Researcher: The surface this binder covers is a patch of methionines and aromatic rings bordered by polar loops, on a BTB domain-containing protein from Emiliania huxleyi. The binder is a helical miniprotein of 88 residues.

The target sequence is: MEQQAGSLGERVKLDIGGHRFTTSRTTLCARESMLATMFSGRHQIATDEDGYTFIDRDGRNFHHILNFLRTGEIMLPETEAARRELLAEADFYQFTALLEI

The starting binder is: SREEEFKKLMKKLYKKEKKELNKALGLTKKEKKEFKKAFKKYERDMQQQRKLFEDEEGFQAFLKEVEKTAKVNARKFARMVKRQRAAQ

Predicted starting complex, target first:
Amino acid sequence: MEQQAGSLGERVKLDIGGHRFTTSRTTLCARESMLATMFSGRHQIATDEDGYTFIDRDGRNFHHILNFLRTGEIMLPETEAARRELLAEADFYQFTALLEI
Amino acid sequence: SREEEFKKLMKKLYKKEKKELNKALGLTKKEKKEFKKAFKKYERDMQQQRKLFEDEEGFQAFLKEVEKTAKVNARKFARMVKRQRAAQ
């Protein structure tokens, strides 16, 4: 008998400053962060009518964070400005692994 | 209320982390001011995220995570101070 995939395969919809992302609970919970805390339990997280959790932050560089969570490798942007923006978002979400780089 | 519980925790963490940083590093008046400013930013960030937890179980999980991350943020501040002192 095949067990139903639990919450690990569940899709998570994020709207970060108007940038929409779809990922998995497993991906978001891969590293310690406030996002992992939001999506790791059975508690309810606020969503809009389309099922997106809205976070009022700049989403332009969020894909770098998702790709780090997916692969374990971070590709730092080449410019100081872009690097600073990425690290500000990592700091906001408390991605401790990224903050140590 | 949850708002009051959150604010009580933040006040407790501010005092604790400031005391430990000062004991470890001997913070100057300027550095204490910078820590207060940095901690106010951290508190605002956590307050924004608190609102996304709609039930009691989520709120309590959030508070536990805030306790962990307050230490991480204090360590980050300590590293910044050490770098600034070394860069003279």

How do they meet?

Modeller: The binder's second helix lies across target M34, M38 and F92, its following loop follows target H43 to A46, and its third helix reaches target E32, T37 and Q94. All structures and binding effects here are computed and would need confirming by experiment. Each step edits the template, meaning the best design so far, and is compared with it.

Researcher: Is the predicted effect of K41Y on affinity positive, negative or null?

Modeller: Strongly negative. K41, on the binder's second helix, forms a salt bridge with target D91, which neutral tyrosine cannot do. The variant has no reliable predicted pose, so blaming the lost bridge is only an inference.

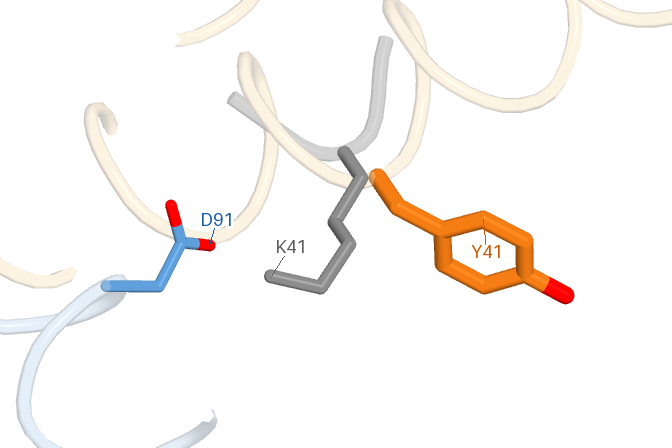
K41Y beside target D91, with the old side chain gray, the new one orange and target residues blue. Dashes in these pictures mark polar contacts in a single prediction; the text goes by what most predictions agree on, which may be fewer bonds.

Researcher: Does predicted binding rise after Q49F?

Modeller: Yes, it rises sharply, and this becomes the template. On the second helix, glutamine rests against target M34, M38 and F92 and hydrogen-bonds to the F92 backbone. Phenylalanine gives up that bond, keeps those neighbours and adds target Y93. A nonpolar ring probably suits this greasy pocket better than an amide.

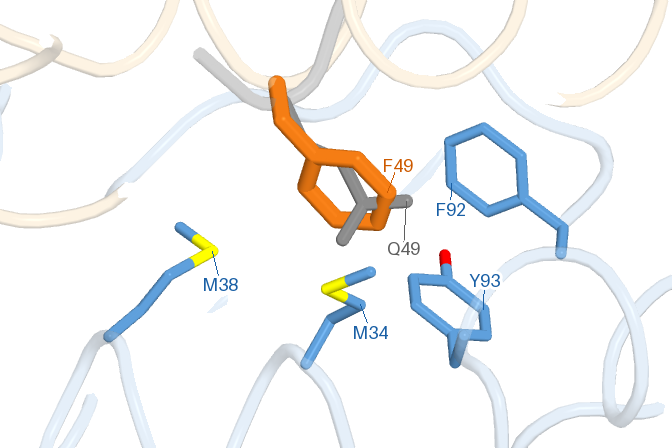
Q49F among target M34, M38, F92 and Y93.

Researcher: Is the binder expected to bind better with D45E and L52S?

Modeller: No, much worse. Either acid at binder position 45 touches target F92 and sits near the like charge of D91. Further along the second helix, L52 packs against target M38 and T53 and shares a backbone hydrogen bond with A46, whereas serine only grazes the surface. Losing leucine is the likelier cause, though the edits are not separated.

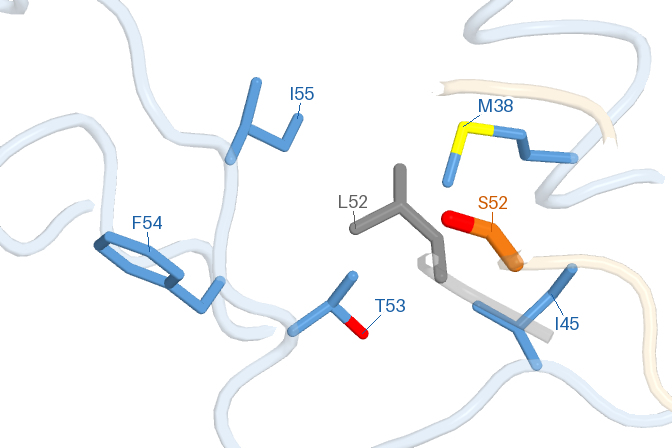
L52S near target M38, I45, T53, F54 and I55.

Researcher: True or false: K41R would cost some predicted binding.

Modeller: True, binding is lost in the prediction. Arginine keeps the positive charge, yet makes no lasting target contact where lysine pairs with target D91. Charge alone seems insufficient here.

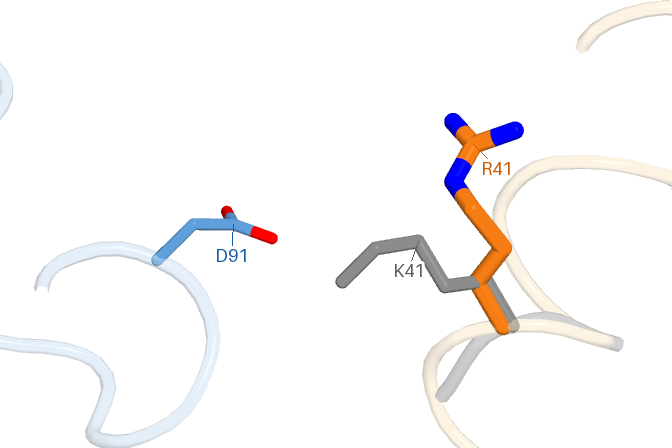
K41R beside target D91.

Researcher: Compared with the template, does E54K improve modelled binding?

Modeller: No, it declines. In the binder's loop, E54 only brushes target Q44, while lysine bonds backbone to backbone with it and packs against Q44 and A46. Those gains do not explain the decline. Elsewhere the changes are mixed, with binder F62 leaving target T37, M38 and H43 as other third-helix contacts form.

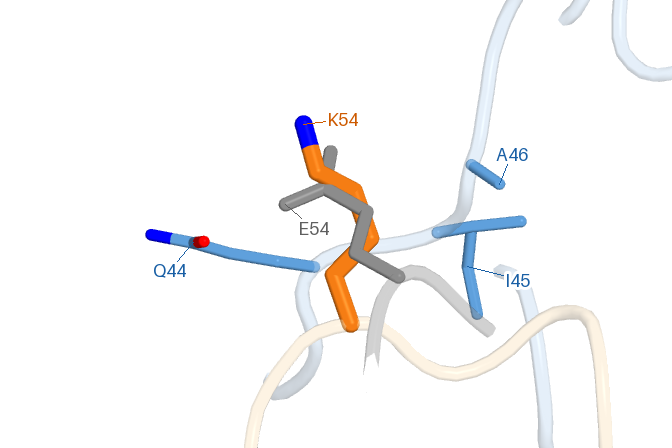
E54K alongside target Q44, I45 and A46.

Researcher: With A61K and T69V, is the binder predicted to become less sticky?

Modeller: No, stickier, and both third-helix edits enter the template. A61 hardly reaches target H43, but the longer lysine lies against T37 and H43 and hydrogen-bonds to S40. Binder T69 has no steady partner, while the similarly sized, nonpolar valine meets target Q94 and T96. Either edit, or both, could supply the gain.

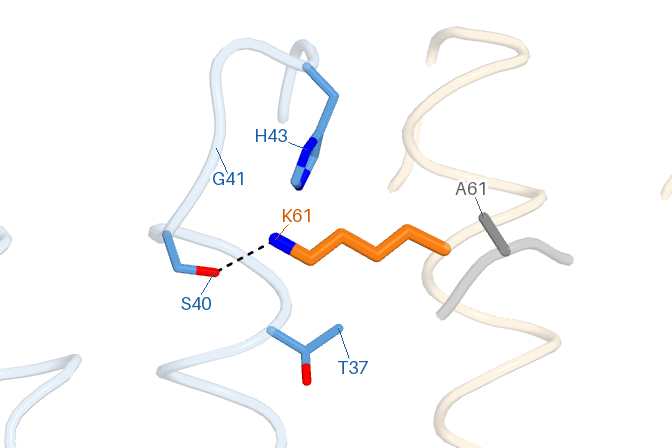
A61K near target T37, S40, G41 and H43, with the old binder laid onto the new pose.

Researcher: Is the computed effect of E65D positive, negative or null?

Modeller: Negative. E65, on the third helix, rests on target T37. The shorter aspartate instead forms a salt bridge with target R42 and a hydrogen bond with H43. Meanwhile binder Y42 and M46 lose target Q94, and binder F53 loses target T37. The new polar contacts may not repay that lost packing.

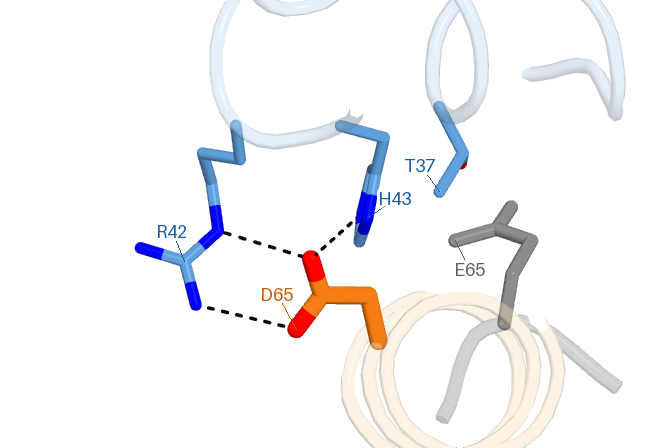
E65D near target T37, R42 and H43, with the old binder laid onto the new pose.

Researcher: Does predicted binding rise after E54M?

Modeller: No, it falls. In this template, E54 has a backbone hydrogen bond with target Q44 and packs along Q44, I45 and A46. Methionine does the same, so the contacts offer no explanation. Since lysine also fares worse, the negative charge may matter.

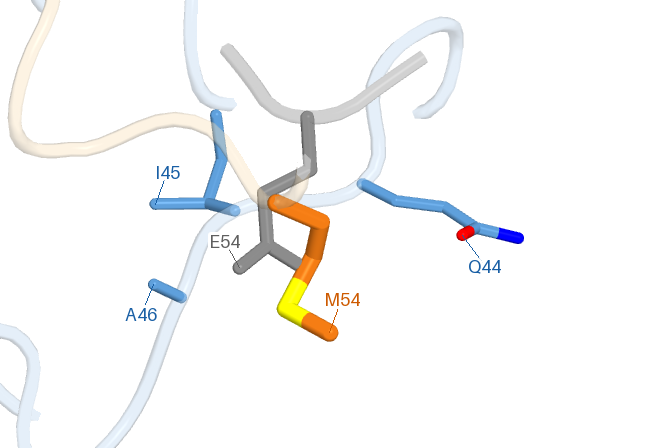
E54M alongside target Q44, I45 and A46.

Researcher: Is modelled binding better with E54N and D55A?

Modeller: No, far worse. Asparagine keeps the backbone bond with target Q44 but packs only against A46. Binder D55 leans on target H43 and hydrogen-bonds to the Q44 backbone, and alanine scarcely reaches either. The loop sheds both contacts and negative charge, and either loss could contribute.

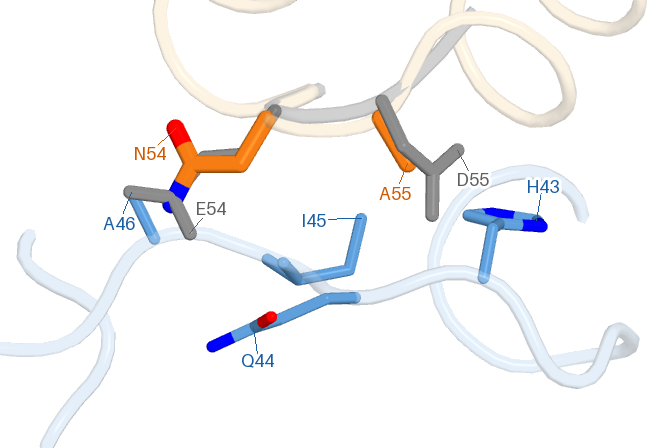
E54N and D55A alongside target H43, Q44, I45 and A46.

Researcher: True or false: E65F would cost some predicted binding.

Modeller: False; it gains predicted binding and becomes the template. Where glutamate packs only against target T37, phenylalanine spans E32, S33, M34, T37, Q94 and T96. The broad ring plausibly fills the space between two stretches of the target, covering M34 without burying a charge.

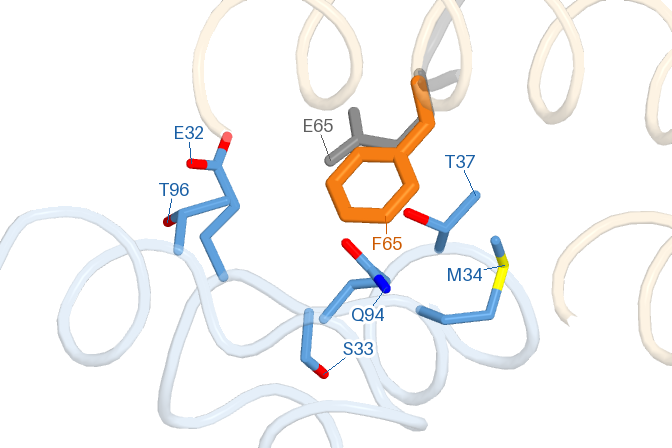
E65F among target E32, S33, M34, T37, Q94 and T96.

Researcher: Against that template, does F49I improve computed binding?

Modeller: No, it declines steeply. Isoleucine keeps target M34, M38 and F92 but trades Y93 for I55, and binder Y42 and M46 lose target Q94. Being hydrophobic is apparently not enough, as a short branched chain lacks the ring's reach and flat face.

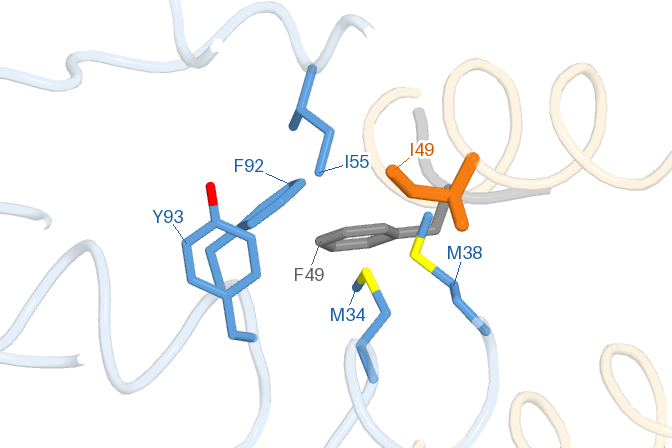
F49I among target M34, M38, I55, F92 and Y93.

Researcher: With D45N and F65L, is the binder expected to be less sticky?

Modeller: Yes, much less. Asparagine touches target F92 just as aspartate does. Leucine, however, keeps only target M34 and T37 from the ring's wide footprint. That shrinkage is the more visible cause, although removing the charge at binder position 45 may also count.

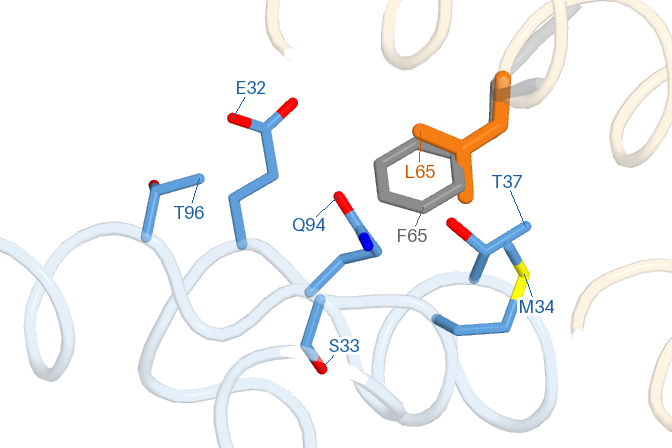
F65L among target E32, S33, M34, T37, Q94 and T96.

Researcher: Is the predicted effect of K68R positive, negative or null?

Modeller: Essentially null, so the template keeps lysine. Both side chains form a salt bridge from the third helix to target E32, which suggests that either positive group serves here.

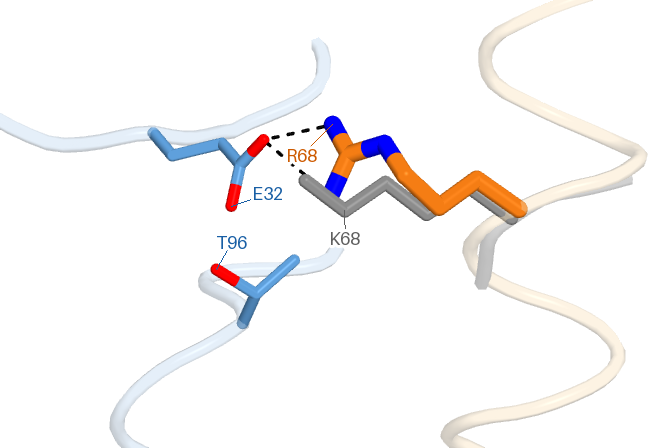
K68R near target E32 and T96.

Researcher: Does modelled binding rise after Q48N and L52V?

Modeller: No, it falls a long way. On the second helix, Q48 skims target D56 and F92, and asparagine settles against F92. Valine retains leucine's contact with target M38 and the backbone bond with A46, but misses T53. As with serine, shortening binder position 52 may leave a gap, though neither edit is tested alone.

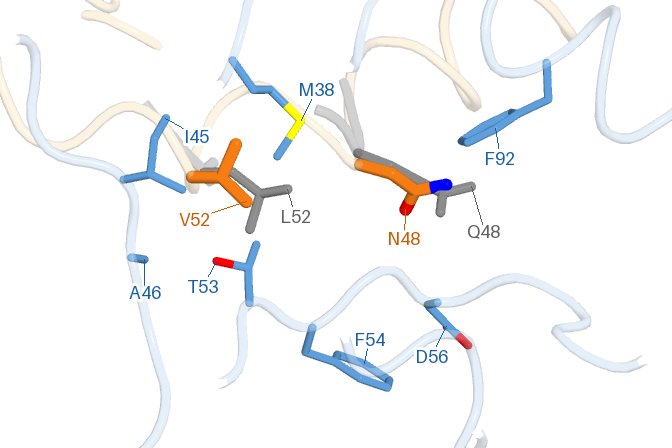
L52V and Q48N near target M38, A46, T53, D56 and F92.

Researcher: Is the binder predicted to bind better with F65S and N73F?

Modeller: No, far worse. Serine hydrogen-bonds to target T37 but leaves the rest of the ring's contacts behind. Further along the third helix, N73 hydrogen-bonds to target Q94, while phenylalanine there finds no stable partner. Both losses could matter.

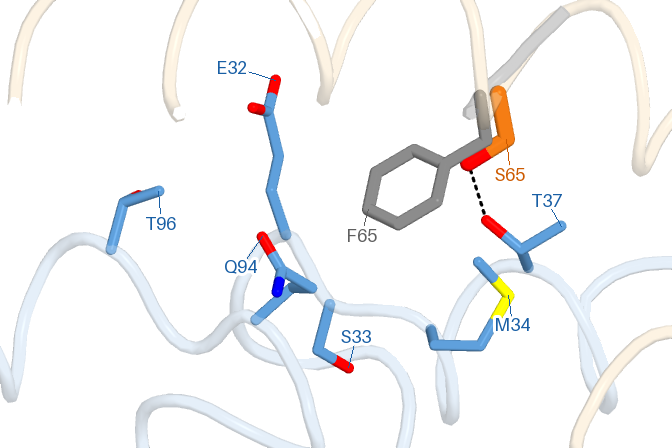
F65S among target E32, S33, M34, T37, Q94 and T96.

Researcher: True or false: K41N with F49Y would cost some computed binding.

Modeller: True, some is lost. K41 only brushes target D91 in this template, and asparagine holds no contact. Tyrosine keeps target M34, M38 and F92 and bonds to the F92 backbone, but loses Y93. Accommodating its hydroxyl may shift the ring, though K41N could share the blame.

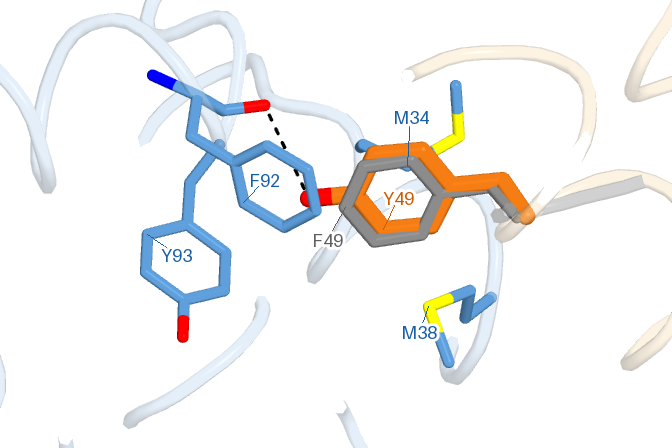
F49Y among target M34, M38, F92 and Y93.

Researcher: Compared with the template, do D55Q and F65L improve predicted binding?

Modeller: No, it declines greatly. Glutamine preserves aspartate's contacts with target H43 and the Q44 backbone, but neighbouring binder E54 loses its hold on Q44. Leucine reaches only target E32 and M34. Both variants carrying F65L fare badly, which points toward the ring without isolating it.

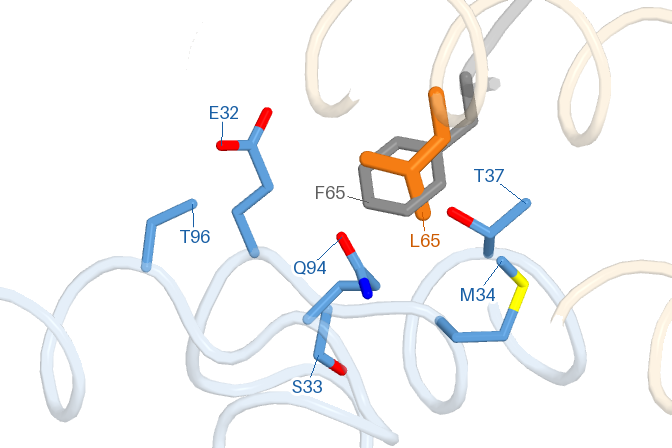
F65L near target E32, S33, M34, T37, Q94 and T96.

Researcher: With Y42F and Q48A, does the modelled binder become less sticky?

Modeller: No, about equally sticky, and the template stays. Either ring at position 42, on the binder's second helix, lies against target Q94. Alanine touches target F92, which glutamine only skims. The hydroxyl and the amide appear dispensable, at least when removed together.

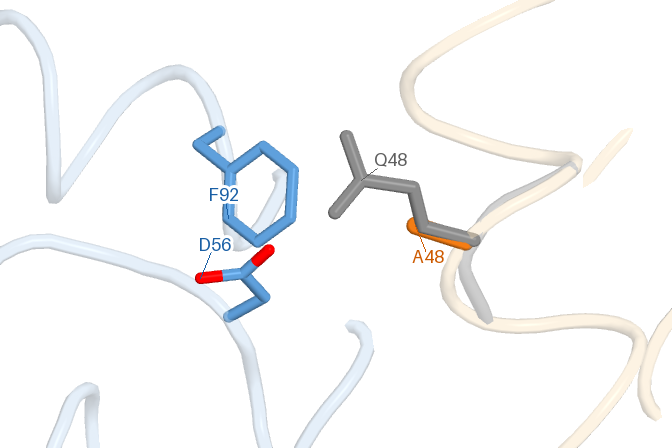
Q48A near target D56 and F92.

Researcher: Which design is best overall?

Modeller: The one carrying Q49F, A61K, E65F and T69V. It is predicted to bind far better than the start, with a confidently modelled interface.

Its sequence is: SREEEFKKLMKKLYKKEKKELNKALGLTKKEKKEFKKAFKKYERDMQQFRKLFEDEEGFQKFLKFVEKVAKVNARKFARMVKRQRAAQ

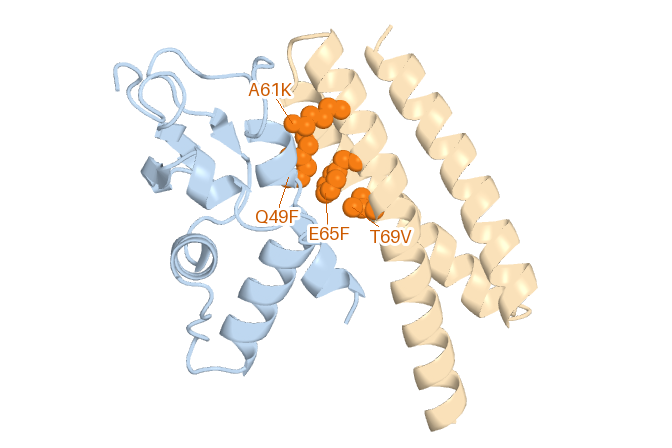
The whole final complex, with the target pale blue, the binder pale orange and side chains that differ from the start as orange spheres.

Researcher: What does this target want from a binder?

Modeller: The predictions most clearly favor phenylalanine at binder positions 49 and 65, one against target M34, M38, F92 and Y93, the other stretching from target M34 and T37 to Q94 and T96. Binder M46, L52, F53 and F62 complete the nonpolar centre, with leucine's length apparently useful at 52. Binder K61 and V69 are favored as a pair, though only K61 keeps clear contacts in the final complex.

Around that centre, the predictions favor keeping the binder's acidic E54 and D55 along target H43 to A46, lysine at binder position 41, and a positive side chain at 68 facing target E32. They argue against smaller or more polar replacements for the two rings, against shortening L52, and against removing the loop's negative charge. An extra hydrogen bond or salt bridge seems a poor trade here when it costs well-fitted packing.